The target is a cold shock domain-containing protein from Nocardia, and the binder is a 64-residue minibinder.

Target sequence: MVASGKLVSFDGSRGFGFIRPEDGGPDVFVHVNDIGLGEDELRQGRIFEFEVTEGDRGPKAVNLRSPRLAGSRPEPTAGGESRLTAAEYTRLVTELLLDASPALTAGEIVVIRERLTDFAGDQGWITD

Starting binder sequence: SNAYRRMLEMFKGHLQALLPYTQSELKGYQESGFGFKEEIRESKQLIKLVKMVIRRIKEMLAAL

Here is the predicted structure of the unmutated complex.
């Protein structure tokens, strides 16, 4: 069964935590060895999709991954072209931020560009 | 200009989708109990930047 929820506690020294399901119900145990994500990714406080399986002490979460954002709209393309590549997207974002940027430093432009491009990749809005 | 308008609308929509995700991340860090001080600072900065750029894009669209 696939569910979604947020990491609400994590003991890094012992390598386990609990995920609170978005649909309600009891928190679900997760062990770092049963997770498809690295320990640093778990510390981001993200909402994860996960599978619930039977463990020695009841249900546990496995195969944590980031969900695609529900309701994301594909970019409309003129002439039937496919989605932008990551490289094209990054170039266009950079050009936009430079055009918009009288209040932004170069460092701030880099931060938002990298995060937005990563998010777009996670959401499936861009291709390789 | 029509292509430019569509590009601005696209990036505005992407930033508007990113914003609540980043706000949820910030809330998660604050409630975790694990002392994500650097992540909290970075998330607050990012939220501020995203809001500023959304506002600027709205201004740019209005000027077309």
């Amino acid at each position: 069964m696939v569910a979604s929820g947020k990491l609400v506690s994590f003991d890094g020294s012992r390598g386990f935590g609990f995920i609170r399901p978005e649909d309600g119900g009891p928190d679900v145990f997760v062990h770092v060895n049963d997770i498809g994500l690295g320990e640093d990714e778990l510390r981001q406080g993200r909402i994860f999709e996960f599978e619930v399986t039977e463990g020695d002490r009841g249900p546990k979460a496995v195969n944590l991954r980031s969900p695609r954002l529900a309701g994301s709209r594909p970019e409309p393309t003129a002439g039937g072209e496919s989605r932008l590549t990551a490289a094209e997207y990054t170039r266009l974002v950079t050009e936009l931020l430079l055009d918009a940027s009288p209040a932004l430093t170069a460092g701030e432009i880099v931060v938002i560009r990298e995060r937005l491009t990563d998010f777009a990749g996670d959401q499936g809005w861009i291709t390789d | 200009s029509n292509a430019y308008r569509r590009m601005l609308e696209m990036f505005k929509g992407h930033l508007q989708a990113l914003l609540p995700y980043t706000q949820s991340e910030l809330k998660g860090y604050q409630e975790s109990g694990f002392g994500f001080k650097e992540e909290i600072r970075e998330s607050k900065q990012l939220i501020k930047l995203v809001k500023m750029v959304i506002r600027r894009i709205k201004e740019m669209l209005a000027a077309l």

Every structure and every ranking described here is computed, and none has been measured in an experiment.

## Design 1: positions 18 and 36

The replacements are L18M and F36N. In the starting binder, L18 sits on the first helix against the target's L116 and F119, while F36, in the loop between the helices, rests on the target's R43.

This design is predicted to bind about as well as the start, so the starting binder remains the working design. M18 keeps both of L18's contacts. N36 has no lasting contact with the target, and the binder's Q45 gains a hydrogen bond to the target's E108. Methionine is probably tolerated because it is also greasy and close to leucine in size.

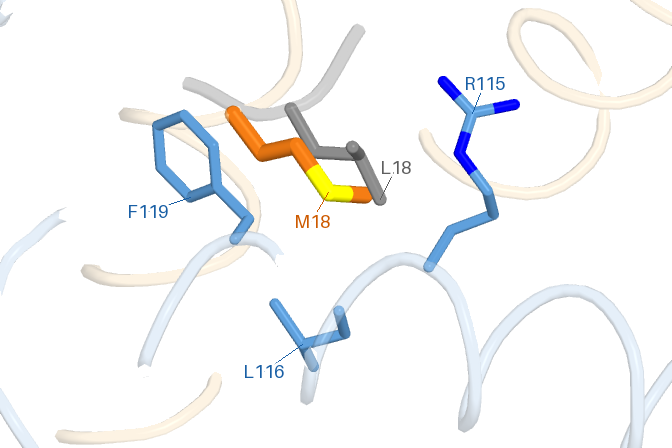
L18M beside the target's R115, L116 and F119, with the old side chain in gray, the new one in orange and the target's residues in blue. The close-ups each come from a single predicted structure, whose polar contacts are dashed; the discussion ignores those that don't recur across predictions.

## Design 2: positions 18 and 46

The replacements are L18A and L46P. L18 again starts on the target's L116 and F119. L46, on the second helix, lies against the target's I112 and R115.

The modelled interface deteriorates badly, and the working design is unchanged. The model offers no placement it trusts, so the new contacts of A18 and P46 can't be read. Proline disrupts helices, which may explain much of the fall, but alanine also removes most of a greasy side chain, and the pair can't be separated here.

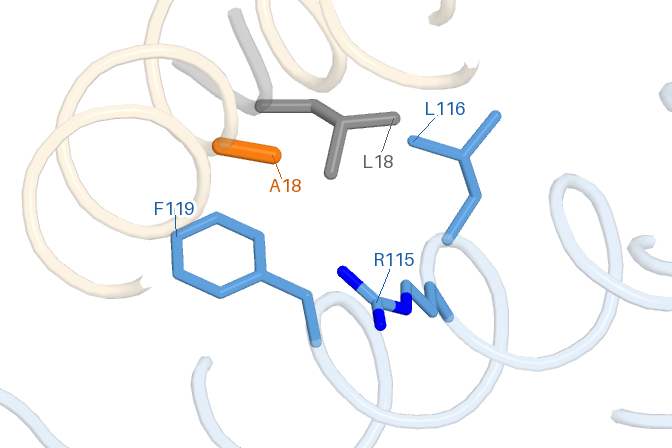
L18A beside the target's R115, L116 and F119.

## Design 3: positions 11 and 56

The replacements are F11S and R56T. F11, on the first helix, touches the target's Y89, L92, V93 and L96. R56, on the second helix, lies against the target's A100.

This design ranks lower than the working design, which stays in place. S11 only grazes L96, whereas T56 still reaches A100. The binder also settles differently: its L8 now meets L96, its M10 meets Y89, and its Y29 leaves Q44. A likely reason is that serine is too small and polar to replace phenylalanine among greasy neighbors, though R56T may contribute.

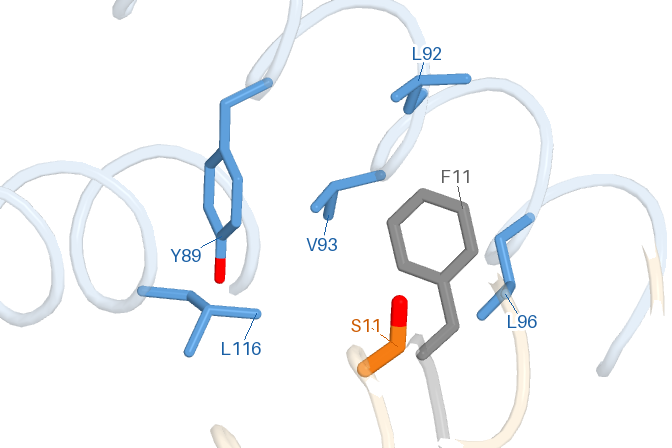
F11S beside the target's Y89, L92, V93, L96 and L116.

## Design 4: positions 18 and 25

The replacements are L18K and E25R. L18 contacts the target's L116 and F119. E25, further along the same helix, forms salt bridges with the target's R46 and R115.

The pair is predicted to impair binding severely, and neither replacement is kept. No trustworthy placement emerges, so the contacts of K18 and R25 remain unknown. Charge offers a plausible reason: lysine would bring a positive charge to a greasy site, and arginine would face two target arginines. The result doesn't show which matters more.

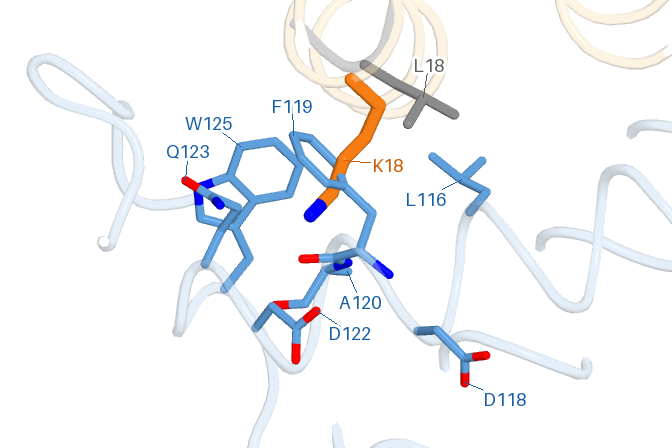
L18K, laid onto the earlier design's pose, near the target's L116, D118, F119, A120, D122, Q123 and W125.

## Design 5: positions 15 and 36

The replacements are L15M and F36E. L15, in the middle of the first helix, touches the target's L116, and F36 in the loop touches R43.

This is a poorer predicted binder than the working design, which carries on unaltered. M15 actually reaches more of the target, touching I112 as well as L116. E36 finds no lasting contact, and the binder's F34 lets go of the target's S9. The loss of loop contacts may account for the drop, but the paired edits leave that open.

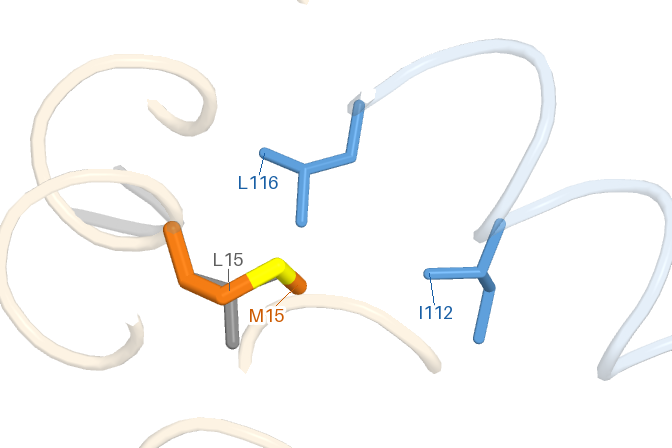
L15M beside the target's I112 and L116, with the old binder laid onto the new pose.

## Design 6: positions 21 and 45

The replacements are Y21E and Q45H. Y21, on the first helix, lies against the target's R46 and F119 and hydrogen-bonds to R46. Q45, on the second helix, only brushes E108.

The ranking is essentially level, and the working design stays as it was. E21 keeps F119 and gains a salt bridge to the target's K6, along with a hydrogen bond to K6 from its own backbone. H45 now packs against E108 and hydrogen-bonds to it. The binder shifts, bringing A17 onto F119 but costing Y29 its contact with G45 and F34 its contact with S9. The new polar contacts perhaps offset those losses.

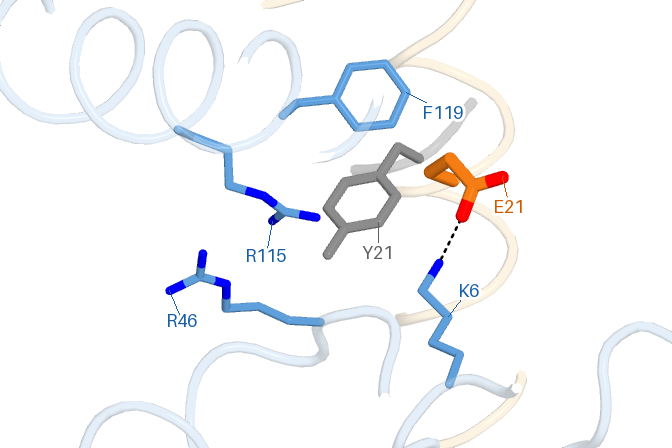
Y21E beside the target's K6, R46, R115 and F119.

## Design 7: positions 11 and 29

The replacements are F11H and Y29S. F11 touches the target's Y89, L92, V93 and L96. Y29, near the end of the first helix, lies against R43, Q44 and G45 and hydrogen-bonds to the backbone of Q44.

The design is predicted to bind worse, so both replacements are dropped. H11 still touches all four of F11's partners, and S29 keeps only the hydrogen bond to Q44's backbone. Elsewhere, the binder's M10 gains Y89 and S32 gains V8. Histidine is more polar than phenylalanine and so probably suits this greasy patch less well, while serine gives up most of tyrosine's bulk; either could be responsible.

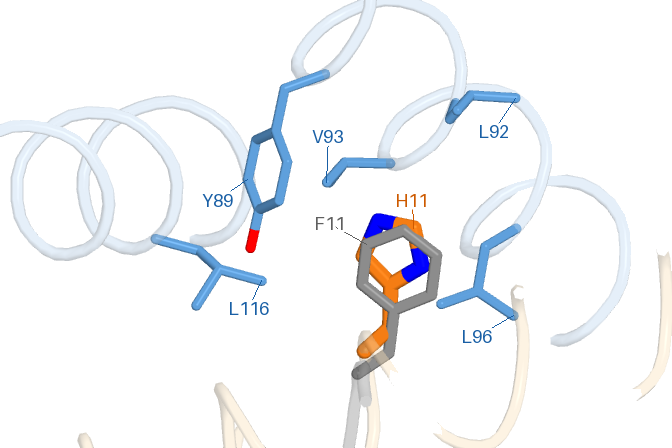
F11H beside the target's Y89, L92, V93, L96 and L116.

## Design 8: positions 11 and 32

The replacements are F11I and S32A. F11 starts with the same four greasy partners, and S32, at the end of the first helix, just grazes the target's V8.

There is no real change in predicted binding, and the working design holds its place. I11 keeps Y89 and L96 but loses L92 and V93, while A32 has no lasting contact. In the shifted pose, the binder's L8 picks up L96 and Y29 leaves G45. Isoleucine is still greasy, which may be why it can stand in for phenylalanine despite touching less.

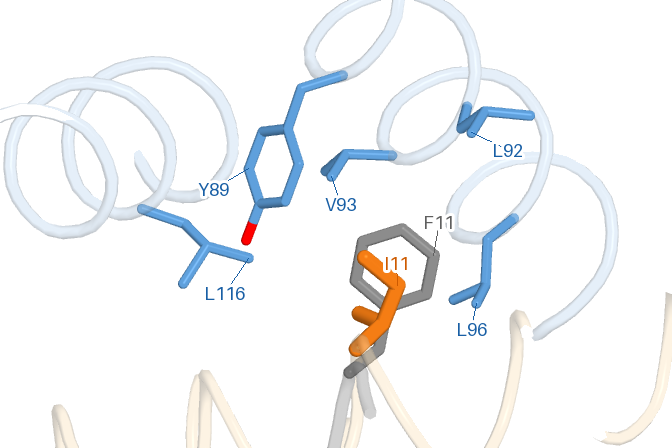
F11I beside the target's Y89, L92, V93, L96 and L116.

## Design 9: positions 17 and 29

The replacements are A17R and Y29L. A17, on the first helix, sits against the target's W125. Y29 covers R43, Q44 and G45 and hydrogen-bonds to Q44's backbone.

Predicted binding is again much the same, and neither replacement is carried forward. R17 stays on W125. L29 abandons tyrosine's partners and only skims V8 and S9, while the binder's F34 loses S9 as the pose shifts. The contacts alone don't explain why these losses leave the ranking level.

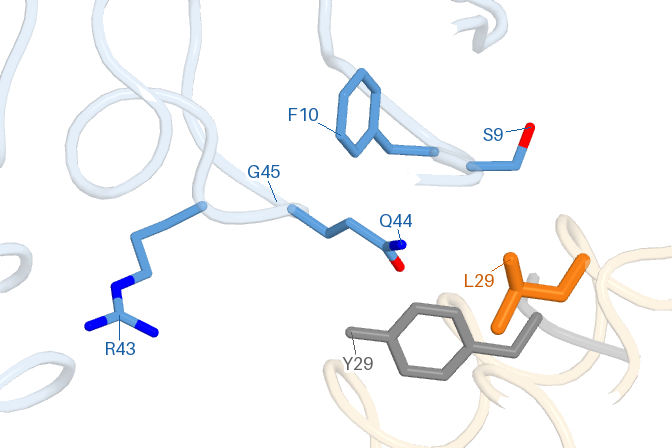
Y29L beside the target's S9, F10, R43, Q44 and G45.

## Design 10: positions 25 and 34

The replacements are E25D and F34M. E25 makes salt bridges with the target's R46 and R115, and F34, in the loop, rests on S9.

The design ranks level with the working design, which is retained. D25 is left with a faint contact to R115, and M34 has no lasting contact. The binder's A17 gains F119. Aspartate keeps the negative charge but is shorter than glutamate, which probably explains its weaker reach.

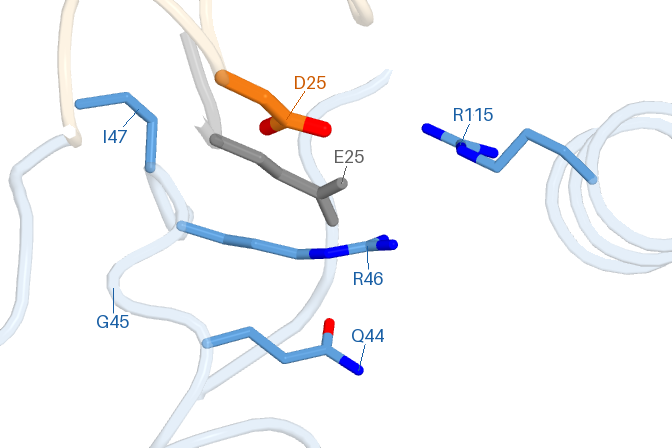
E25D beside the target's Q44, G45, R46, I47 and R115.

## Design 11: positions 24 and 29

The replacements are S24A and Y29M. S24, on the first helix, barely meets the target's I47, while Y29 covers R43, Q44 and G45 with its hydrogen bond to Q44's backbone.

The predicted ranking hardly moves, and the working design doesn't change. A24 now brushes V8, and M29 turns up on the target's F16 and F18. With the shift, the binder's A17 gains F119 and Y21 gains V8 and S9, but F34 loses S9. Methionine's greasy side chain is a reasonable match for two phenylalanines, which may compensate for the lost tyrosine contacts.

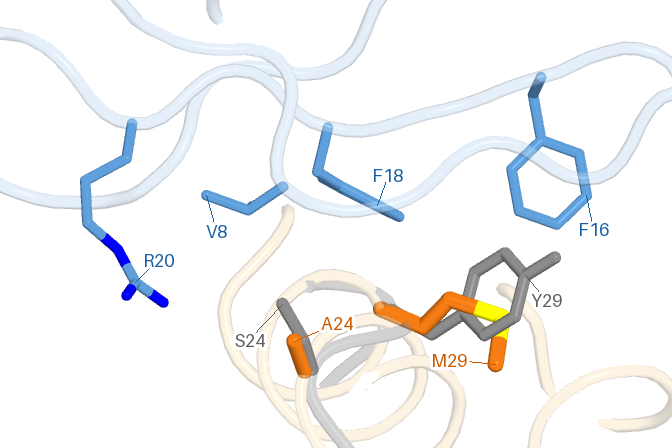
Y29M and S24A beside the target's V8, F16, F18 and R20, with the old binder laid onto the new pose.

## Design 12: positions 29 and 31

The replacements are Y29L and E31T. Y29 has the same partners as before, and E31, close by on the helix, has no lasting contact with the target.

The two designs are predicted to bind about equally well, so the working design stands. L29 moves onto the target's F16, and T31 remains without a contact. The binder's Y21 gains V8 and S9 plus a hydrogen bond to F10's backbone, while F34 loses S9. The greasy contact with F16 may help balance what tyrosine gave up.

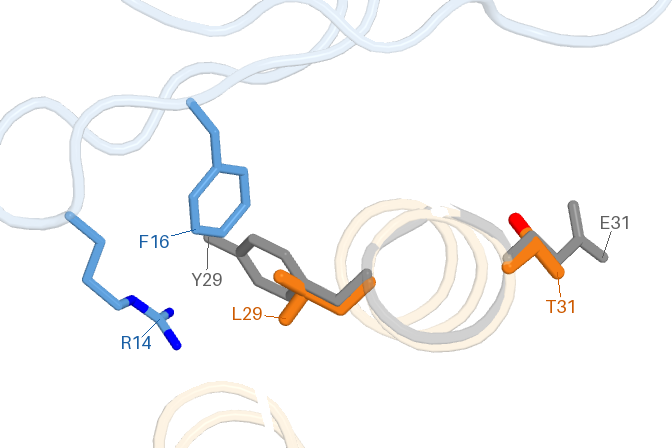
Y29L and E31T beside the target's R14 and F16, with the old binder laid onto the new pose.

## Design 13: positions 14, 25, 29 and 56

The replacements are H14M, E25V, Y29F and R56E. H14 touches the target's Y89 and W125 and hydrogen-bonds to Y89. E25 bridges R46 and R115, Y29 covers R43, Q44 and G45, and R56 sits on A100.

Binding is predicted to be much worse, and all four replacements are set aside. M14 keeps its neighbors but not the hydrogen bond. V25 moves to F16, F29 gathers F16, F18 and the target's own F29, and E56 stays on A100. The shifted binder also brings K27 near the target's R20 and E31 near D27, in each case like charge beside like. Lost polar pairing and this repulsion may outweigh the new greasy contacts, but no single edit can be blamed.

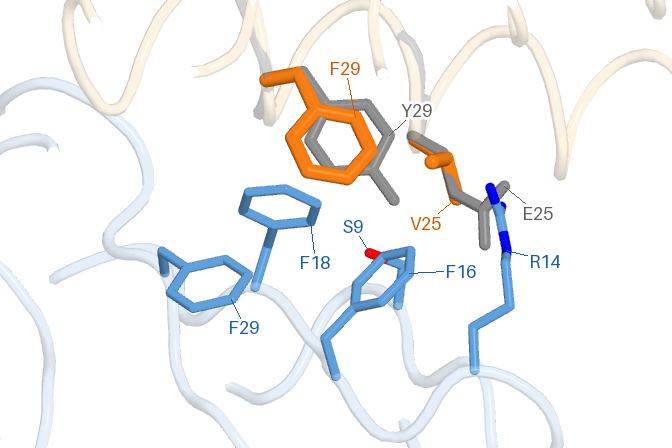
Y29F and E25V beside the target's S9, R14, F16, F18 and F29, with the old binder laid onto the new pose.

## Design 14: positions 6, 17, 18 and 36

The replacements are R6N, A17G, L18I and F36N. R6 has no lasting contact. A17 sits on the target's W125, L18 on L116 and F119, and F36 on R43.

The modelled interface deteriorates sharply, leaving the working design in place. I18 holds both of leucine's partners, but G17 only grazes F119. N6 and N36 have no lasting contact, and the binder's Y29 and F34 lose G45 and S9. Glycine tends to loosen helices, so A17G is a plausible contributor, though not a proven one.

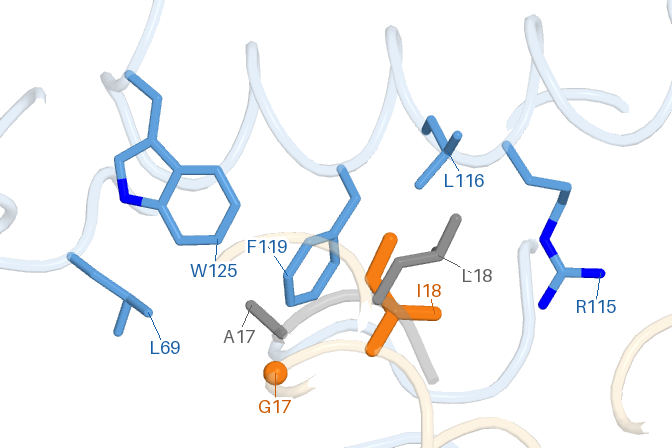
L18I and A17G beside the target's L69, R115, L116, F119 and W125.

## Design 15: positions 17 and 46

The replacements are A17I and L46W. A17 touches the target's W125, and L46 touches I112 and R115.

No meaningful difference in binding is predicted, and the working design is kept. I17 spans F119 and W125, and W46 adds V111 to leucine's partners. The binder's L8 and M60 also gain L96 and D99. Against this, L18 loses L116, E25 loses its salt bridge with R115, and Y29 loses G45. The larger side chains probably gain contact at their own sites at some cost nearby.

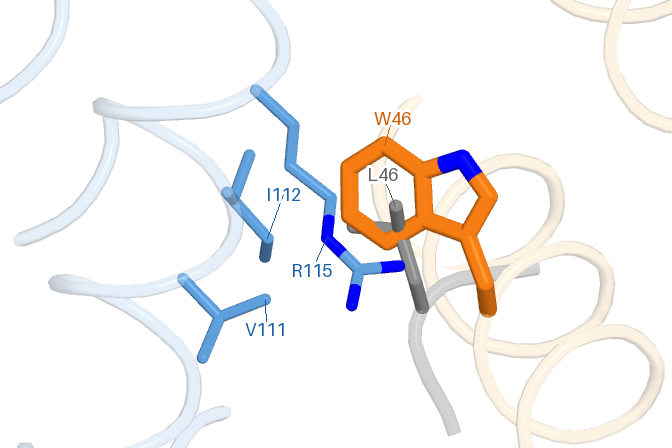
L46W beside the target's V111, I112 and R115.

## Design 16: positions 17 and 18

The replacements are A17P and L18Y. These neighbors on the first helix touch W125 (A17) and L116 with F119 (L18) on the target.

This pair ranks lower, and the working design goes forward without it. P17 still meets W125, and Y18 keeps leucine's partners while adding R115. Contact is therefore not what is missing. Proline within a helix is a likely culprit, although tyrosine's extra bulk can't be excluded.

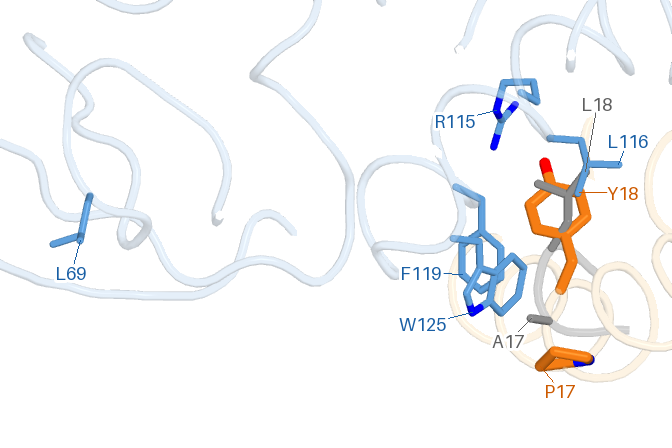
L18Y and A17P beside the target's L69, R115, L116, F119 and W125.

## Design 17: positions 21 and 34

The replacements are Y21H and F34Y. Y21 packs against the target's R46 and F119, with a hydrogen bond to R46, and F34 rests on S9.

The predicted ranking is unchanged in any meaningful way, and the working design remains the starting binder. H21 keeps F119 but loses R46. Y34 moves from S9 to F10, and the binder's A17 gains F119 in the shifted pose. Histidine is still aromatic, which may be enough to hold the contact with F119.

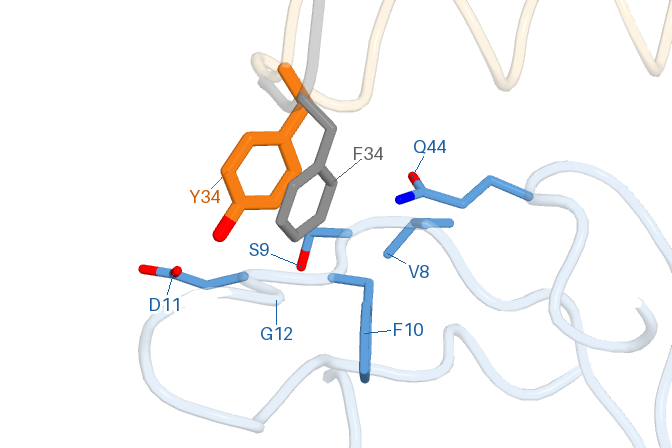
F34Y beside the target's V8, S9, F10, D11, G12 and Q44.

## Design 18: positions 15 and 45

The replacements are L15F and Q45H. L15 touches only the target's L116, and Q45 barely meets E108.

This design is predicted to bind better, and both replacements are carried forward in the new working design. F15 reaches V93, I112 and L116, joining the target's two helices, and H45 hydrogen-bonds to E108. The binder's F11 also gains L116. Phenylalanine's larger greasy surface is a likely source of the gain, but Q45H comes with it and may share in the effect.

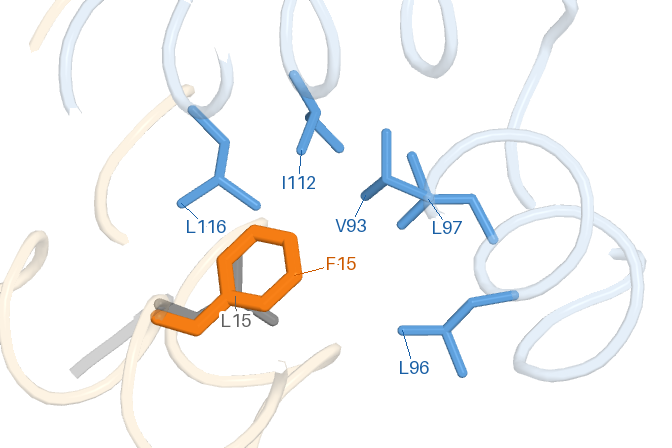
L15F beside the target's V93, L96, L97, I112 and L116.

## Design 19: positions 21, 22, 28 and 34

The replacements, made on the new working design, are Y21H, T22L, G28S and F34R. There, Y21 packs on the target's P67 and F119 and hydrogen-bonds to S66. T22 grazes R115, G28 grazes K6 and G45, and F34 lies on V8 and S9.

The set is predicted to improve binding, so all four replacements are adopted. H21 keeps F119 and hydrogen-bonds to V8's backbone, while L22 still only brushes R115. S28 packs on F18 and hydrogen-bonds to D27. R34 lies against the target's F29 and R57, and its backbone hydrogen-bonds to R57, despite the two like charges sitting close. The binder shifts, E25 gains a hydrogen bond to S9, and Y29 moves onto F16 and F18. The added polar pairing probably helps, but the four edits can't be ranked against one another.

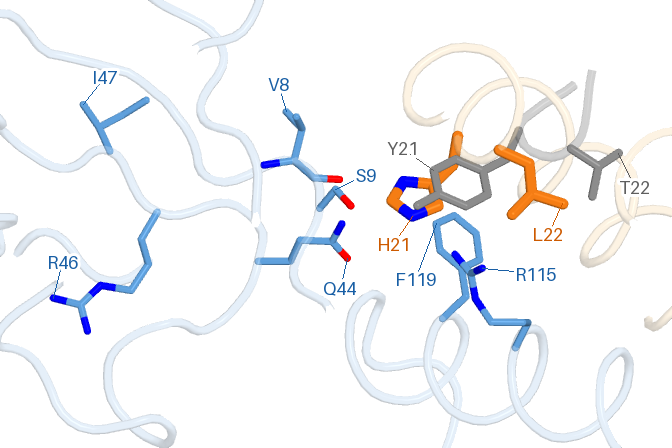
Y21H and T22L beside the target's V8, S9, Q44, R46, I47, R115 and F119.

## The best design

The last design is the best of the series, and it ranks far above the start. It carries L15F, Y21H, T22L, G28S, F34R and Q45H.

Final binder sequence: SNAYRRMLEMFKGHFQALLPHLQSELKSYQESGRGFKEEIRESKHLIKLVKMVIRRIKEMLAAL

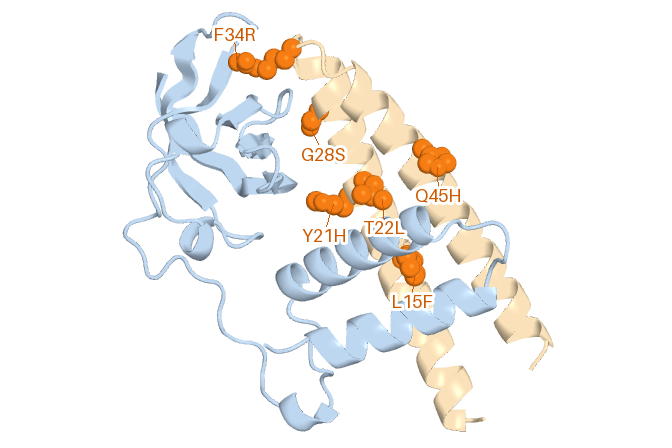
The whole final complex, with the target in pale blue, the binder in pale orange and the side chains that differ from the start shown as orange spheres.

## What this target wants from a binder

The predictions favor a greasy core between the binder's two helices and the target's helical part. Binder positions 11, 15 and 18 lie at its center, facing Y89, V93, L96, I112, L116 and F119 of the target. Position 11 appears to want a greasy side chain: isoleucine holds level, while serine and histidine appear in poorer predicted binders. Position 15 seems to suit phenylalanine, and methionine fares worse there, though each was tried with a partner. At position 18, leucine and methionine look safe, whereas alanine and lysine coincide with severe losses. Isoleucine and tyrosine also appear in weaker designs, but beside glycine or proline at position 17, so their own effect is unclear.

On the second helix, position 46 accepts leucine or tryptophan, and histidine at position 45 meets the target's E108 in both designs that carry it. One of those ranks level and the other higher, so its own value is unsettled.

At the edge, an acidic residue at position 25 suits the target's R115. Aspartate is tolerated, while arginine and valine appear only in much poorer designs, always with other changes. Position 29 is more forgiving, since leucine and methionine both hold level. Histidine at position 21 is at least tolerated, and with serine at 28 and arginine at 34 it belongs to the set that improves the prediction.

The predictions advise against proline or glycine inside the helices, small or charged side chains in the greasy core, and positive charge facing the target's arginines without other contacts to pay for it. They also warn against counting contacts alone: several designs keep or gain them and still rank lower.